The target is a carbohydrate-binding protein from Actinomadura.

Target sequence: MAGASGSWLKFADAALGSSTGRVTARVAGTSATTIEVRLDRPDGPRAGTLTVPSTADDYTYKEITAPLTGARGDRDVYLVFKGETRLSTLSLTP

Starting nanobody binder, numbered sequentially along its chain: QVQLVESGGGLVQVGGSLRLSCVVSGSYPDNAEIGWYRQAPGKRREMVADILTARLMLYAGSVKGRFTISRDNAKKTSYLQMNNVKPEDTGVYYCRLLARGDYWGQGTQVTVSS

Predicted structure:
Amino acid sequence: MAGASGSWLKFADAALGSSTGRVTARVAGTSATTIEVRLDRPDGPRAGTLTVPSTADDYTYKEITAPLTGARGDRDVYLVFKGETRLSTLSLTP
Amino acid sequence: QVQLVESGGGLVQVGGSLRLSCVVSGSYPDNAEIGWYRQAPGKRREMVADILTARLMLYAGSVKGRFTISRDNAKKTSYLQMNNVKPEDTGVYYCRLLARGDYWGQGTQVTVSS
Repeated sequence: MAGASGSWLKFADAALGSSTGRVTARVAGTSATTIEVRLDRPDGPRAGTLTVPSTADDYTYKEITAPLTGARGDRDVYLVFKGETRLSTLSLTP
Repeated sequence: QVQLVESGGGLVQVGGSLRLSCVVSGSYPDNAEIGWYRQAPGKRREMVADILTARLMLYAGSVKGRFTISRDNAKKTSYLQMNNVKPEDTGVYYCRLLARGDYWGQGTQVTVSS
């Protein structure tokens, strides 16, 4: 899937447990950007930020990861795109 | 064969609410991606919301939390709840099912009056 600036991906009612420490995504795109990880609302508390590098083209994926803080309990999790990025996988791990 | 039928469109006042439905006849895989798209006259069709699972949804920034997509697999139905509608929400809304094939409904008109 491809996100654009201002769009967001919602993972509803995510069971984060006592702590979820990392977010990992596979991303592709020719422009460097960020993806903010926010809780409860698209403008809610920021638990982390994925730094998205430029890749060779829109079909060359790289795996990126970032730490999360405050990510516990049953929460709606939002990935807020700050630029155009294709995303193929997403995981939240301790 | 798979067919998608949208309903629930019509005239709504600015700030009002509308609920669109998309009923799927034929094959309805539980893992199918269902989306809602809209097209204003002279504009490209744009994604509004997309649901991959009951808990994984993508929303366009233009709807800013005003719209909610959901699905009821038992009824083979997707819903788009539209709240606090604005004039720019006017257009034809299409349901899309992406599974083995790529299927579109015929669309339902939403008109927001001020």

All structures and outcomes here are computed predictions, and none has been tested by experiment.

## Candidate 1

The first swaps are L52M, L56Q and Y59I, all in the binder's CDR2. L52 rests against target M1, L56 against target L9 and F11, and Y59 against target W8, with which it also shares a backbone hydrogen bond.

The candidate is inferior by the score, so the starting design remains the incumbent, the best so far. No reliable pose emerges. Putting an amide against hydrophobic residues may be costly, as may removing a ring from beside tryptophan, but the effects cannot be separated.

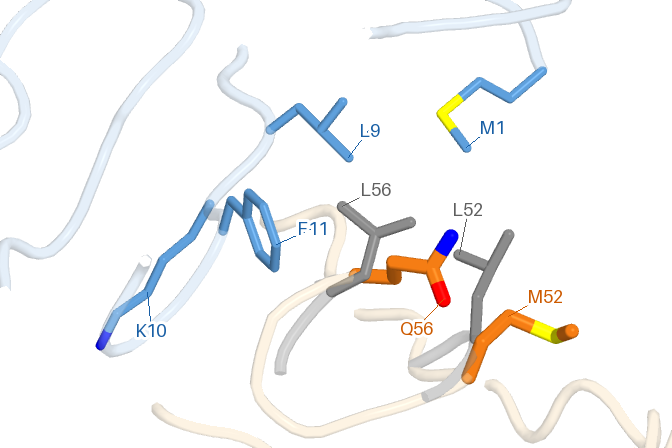
L56Q and L52M are overlaid on the earlier pose near target M1, L9, K10 and F11, with old side chains gray, new ones orange and target residues blue. In every panel, a dashed line is a polar contact in that particular model; a bond that most other predictions lack is treated as absent in the text.

## Candidate 2

R55K, M57F and Y59F also alter CDR2. R55 lies against target F11 and A12 and hydrogen-bonds to the backbones of A12 and D13. M57 and Y59 pack and pair backbones with target K10 and W8, respectively.

The set is computed to be favorable, and all three swaps enter the incumbent. K55 keeps only the F11 contact and the A12 bond, while F57 adds packing on A12 and F59 on K10. The backbone pairing survives, suggesting that CDR2 lies alongside a target strand, which the two phenyl rings may cover more fully.

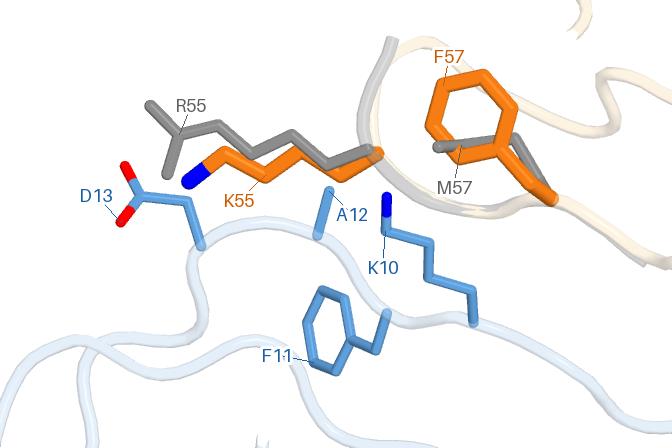
R55K and M57F appear with target K10, F11, A12 and D13.

## Candidate 3

K55P, F57I and F59L replace the three binder residues that pair backbones with target A12, K10 and W8.

The result is far inferior by the score, with no dependable pose. Proline lacks an amide hydrogen and restricts the backbone, which could disturb the pairing, and the aliphatic replacements offer less surface than rings. Any of these may contribute.

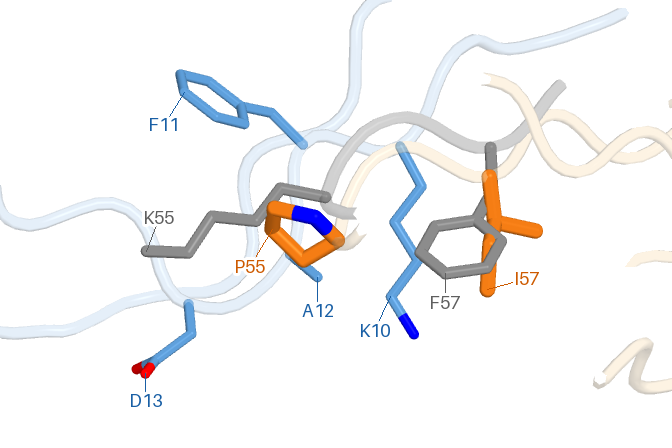
F57I and K55P are overlaid on the earlier pose beside target K10, F11, A12 and D13.

## Candidate 4

L52M is tried alone. In the incumbent, binder L52 only grazes target L9.

The swap is computed to be strongly unfavorable, and the complex cannot be placed with confidence. So faint a contact does not explain the loss; leucine may instead help shape CDR2.

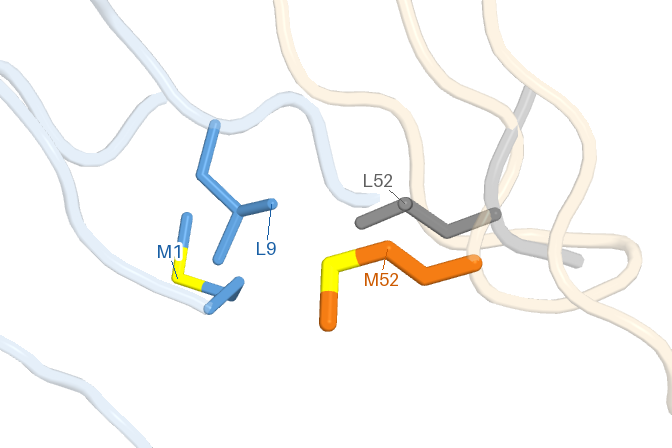
L52M is shown near target M1 and L9.

## Candidate 5

L58Y changes a CDR2 leucine that sits against target M1 and L9.

This candidate is superior by the score and becomes the incumbent. Y58 retains both contacts, adds packing on target S7, and hydrogen-bonds to S7 and the backbone of A4. Tyrosine probably suits this mixed surface because its ring covers the hydrophobic part while its hydroxyl can reach polar groups beyond.

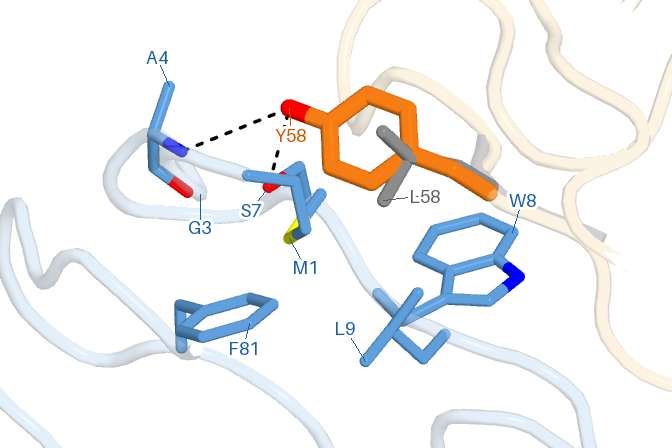
L58Y is shown among target M1, A4, S7 and L9.

## Candidate 6

Next come L52H, L56P and Y58W. Binder L52 brushes target M1 and L9, L56 lies against L9 and F11, and Y58 bonds to A4 and S7.

By the score, the trio is far inferior, and its pose is uncertain. Proline may distort the paired segment, and tryptophan is bulkier than tyrosine and lacks its hydroxyl, though neither swap is isolated.

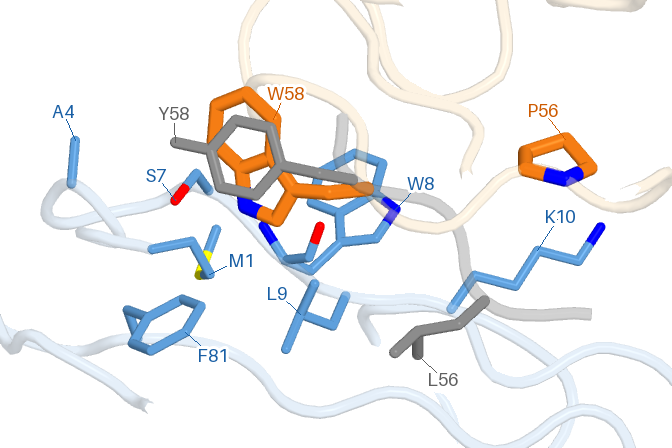
Y58W and L56P are overlaid on the earlier pose near target M1, A4, S7 and L9.

## Candidate 7

F57W enlarges a binder ring that now packs on target A12, while its backbone bonds to K10.

The swap is computed to be unfavorable. W57 keeps the backbone bond but loses the A12 packing, and binder K55 comes away from target F11. The larger indole seems to fit poorly and unsettle its neighbor.

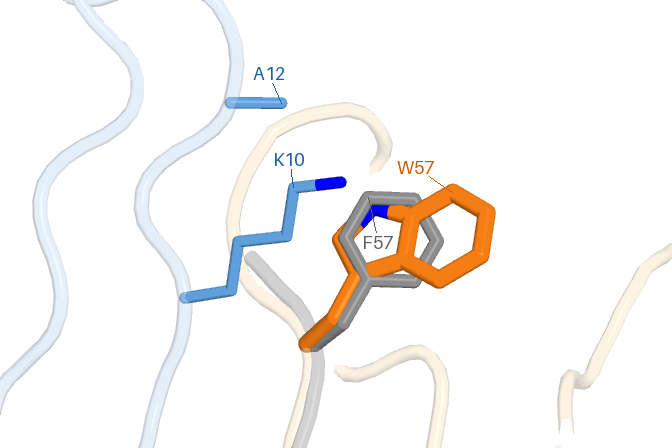
F57W appears beside target K10 and A12.

## Candidate 8

F59Y restores the starting tyrosine. Binder F59 pairs backbones with target W8 and leans on both W8 and K10.

The candidate proves inferior by the score. Y59 holds both interactions with W8 but loses K10. The hydroxyl may shift the ring away from the lysine's hydrocarbon stem, which suggests that Y59F contributed to the gain in candidate 2.

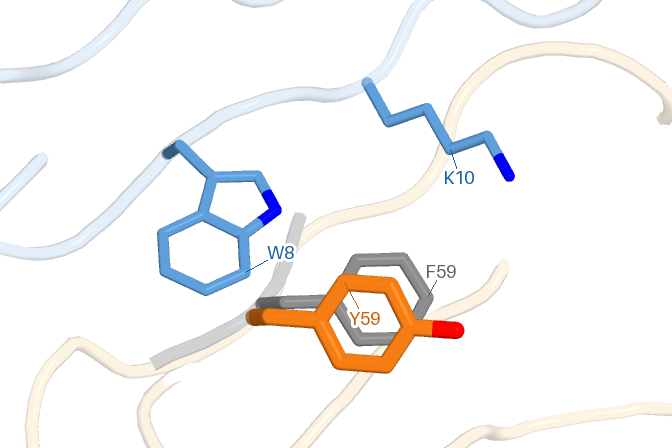
F59Y is drawn with target W8 and K10.

## Candidate 9

N31D and E33P in CDR1 accompany R100S in CDR3. None of these binder positions has a lasting contact with the target.

The combination is computed to be favorable, and the incumbent takes all three. The new residues make no persistent contact either, so contacts cannot account for the gain. Proline might stiffen CDR1, but that is conjecture.

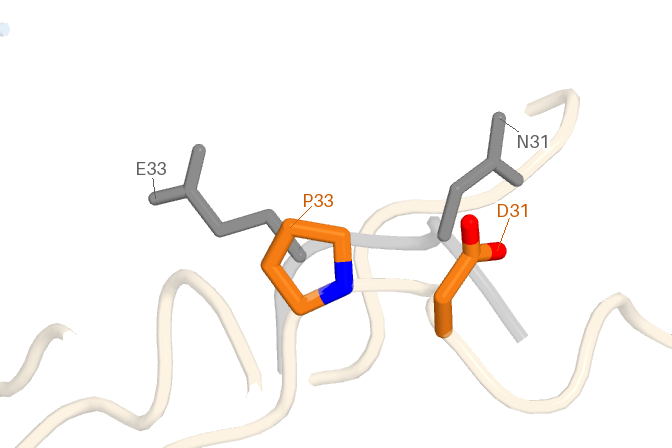
N31D and E33P are shown, with no target residue close enough to draw.

## Candidate 10

Y58D replaces the binder tyrosine that now lies against target M1, G3, S7 and L9 and bonds to A4 and S7.

It is far inferior by the score and yields no trustworthy pose. Aspartate can accept hydrogen bonds, but it is probably too short to reach these partners, and it brings a charge to a partly hydrophobic patch.

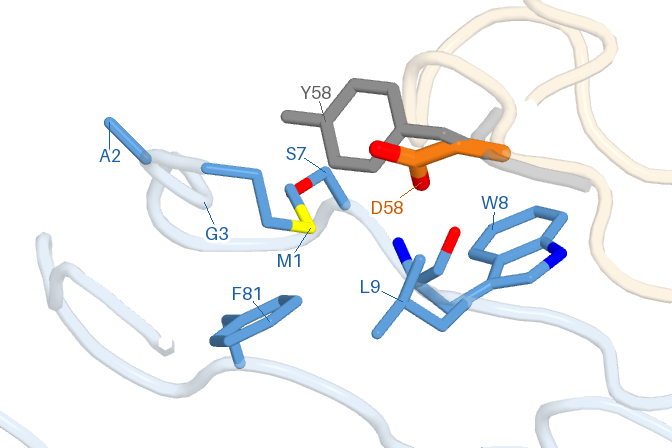
Y58D is overlaid on the earlier pose near target M1, G3, S7 and L9.

## Candidate 11

L52I, F57L and Y58S are combined. Binder L52 skims target M1 and L9, F57 covers A12, and Y58 spans M1, G3, S7 and L9.

Together they are computed to be strongly unfavorable, leaving the pose unresolved. Two rings disappear, and serine's hydroxyl likely lacks the reach of tyrosine's. The change at the sensitive position 52 may also matter.

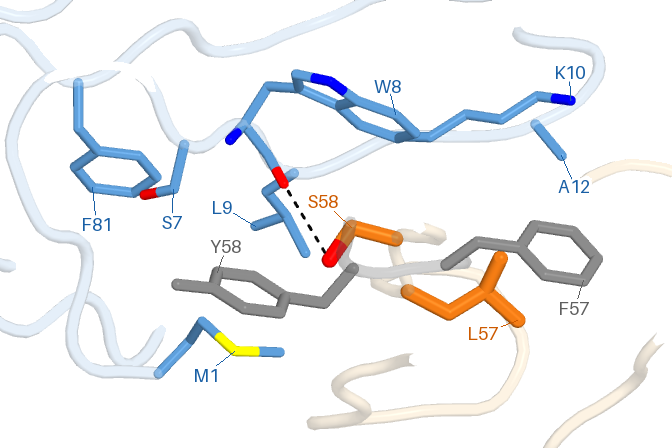
Y58S and F57L appear near target M1, S7, L9, K10 and A12.

## Candidate 12

D30S joins two reversions, Y58L and F59Y. Binder D30, in CDR1, has no regular target partner, whereas Y58 bonds to target A4 and S7 and F59 packs on W8 and K10.

This version is far inferior by the score, without a credible pose. Both reversions undo changes favored in single swaps, so their costs plausibly add up.

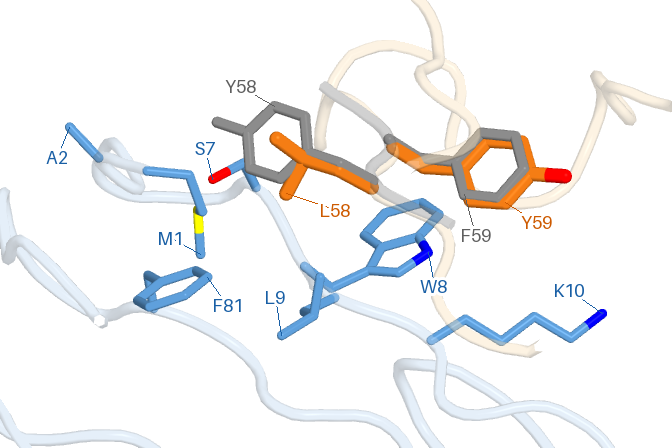
Y58L and F59Y are shown near target M1, S7, W8, L9 and K10.

## Candidate 13

F59R exchanges the binder ring against target W8 and K10 for a long, charged side chain.

The computed effect is strongly unfavorable, and no convincing pose forms. Arginine can stack on tryptophan, but here it would bring positive charge close to a lysine while giving up the phenyl ring's packing.

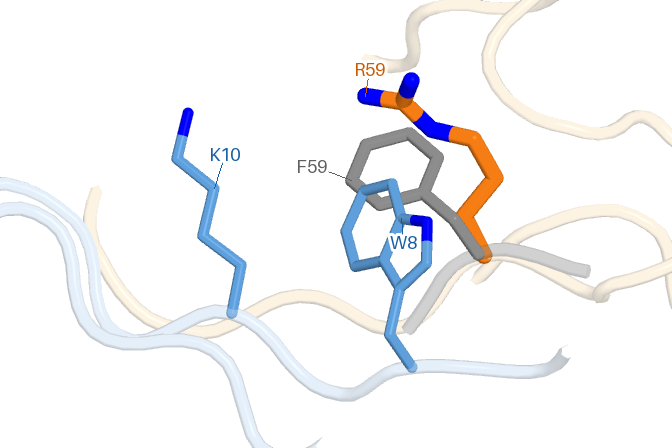
F59R appears with target W8 and K10.

## Candidate 14

The swaps are K55L, Y58G and F59W. Binder K55 touches target F11, Y58 covers the patch around S7 and L9, and F59 meets W8 and K10.

The score rates this candidate far inferior, and its placement is unreliable. Glycine removes all of Y58's side-chain interactions, which could be enough to explain the loss, so little is learned about the other two swaps.

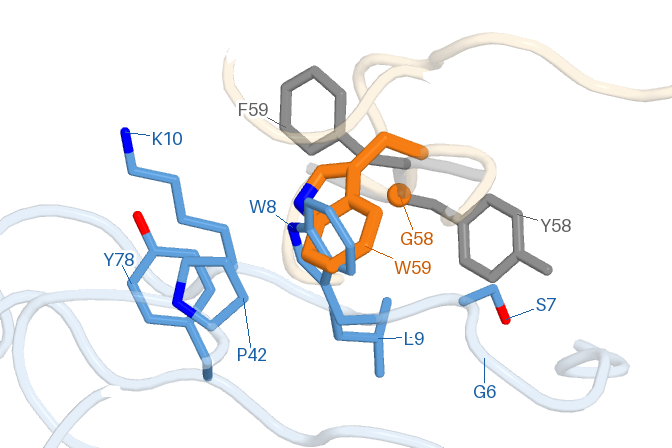
Y58G and F59W are overlaid on the earlier pose near target S7, W8, L9 and K10.

## Candidate 15

L56N alters only the binder leucine nestled against target L9 and F11.

The swap is computed to be strongly unfavorable, with no settled pose. Asparagine is roughly leucine's size, but its amide would probably give up water without finding hydrogen-bond partners on these hydrophobic side chains. Candidate 1, with glutamine here, fits the same reading.

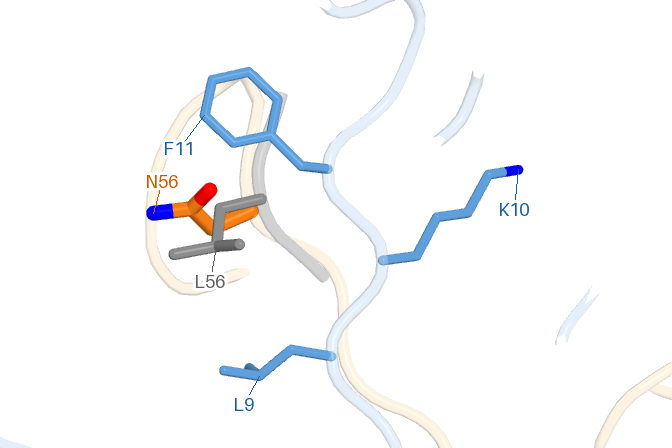
L56N is overlaid on the earlier pose beside target L9, K10 and F11.

## Candidate 16

D30S and A32S change CDR1 residues with no sustained target contact, while F59Y alters the ring against target W8 and K10.

The outcome is inferior by the score. The serines find no steady partner, and Y59 again keeps W8 but loses K10. Binder K55 gains a hydrogen bond to the backbone of target D13, which apparently does not compensate.

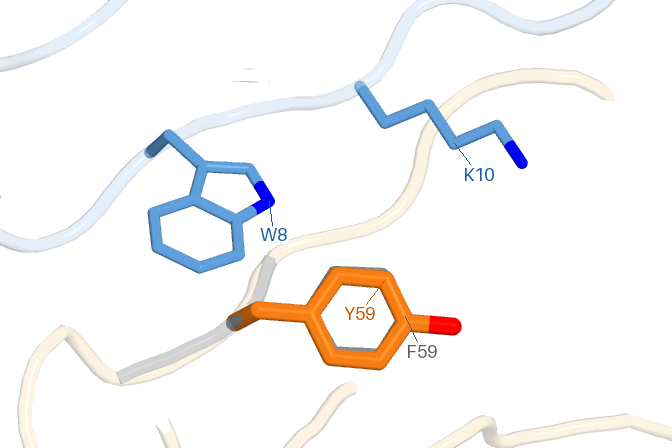
F59Y is shown next to target W8 and K10.

## Candidate 17

K55N comes with the reversions F57M and Y58L. Binder K55 packs on target F11, F57 on A12, and Y58 on M1, G3, S7 and L9.

The set is computed to be strongly unfavorable, and its pose is in doubt. Losing two rings and shortening residue 55 probably thins the packing, though no single swap can be blamed.

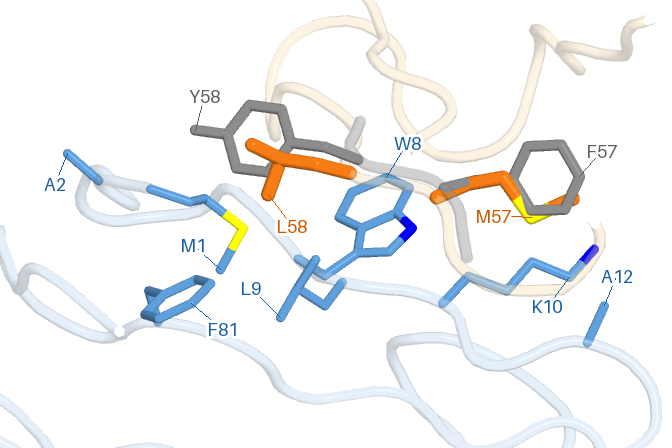
Y58L and F57M appear near target M1, L9, K10 and A12.

## The resulting design

Candidate 9 is the best overall, carrying N31D, E33P, R55K, M57F, L58Y, Y59F and R100S. It is far superior to the start by the score, although its predicted interface is only moderately confident.

Final sequence: QVQLVESGGGLVQVGGSLRLSCVVSGSYPDDAPIGWYRQAPGKRREMVADILTAKLFYFAGSVKGRFTISRDNAKKTSYLQMNNVKPEDTGVYYCRLLASGDYWGQGTQVTVSS

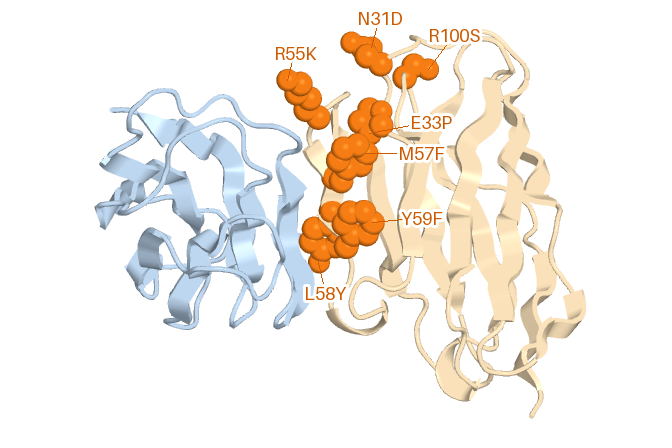
The final complex shows the target in pale blue, the binder in pale orange and side chains that differ from the start as orange spheres.

The predictions favor an interface carried by CDR2, with binder positions 55, 57 and 59 pairing backbones with target A12, K10 and W8. Position 56 calls for a hydrophobic side chain such as leucine against target L9 and F11. Position 58 does best with tyrosine, which combines packing with hydrogen bonds to target A4 and S7. Phenylalanine is preferred at 57 and 59, and lysine is compatible with target F11 at 55, though never tested alone. Leucine is worth keeping at 52 despite its faint contact.

The same predictions argue against methionine at 52, polar amides at 56, tryptophan at 57, short or charged residues at 58, and tyrosine or arginine at 59. Proline in the paired segment also looks risky, although it was only tried alongside other swaps.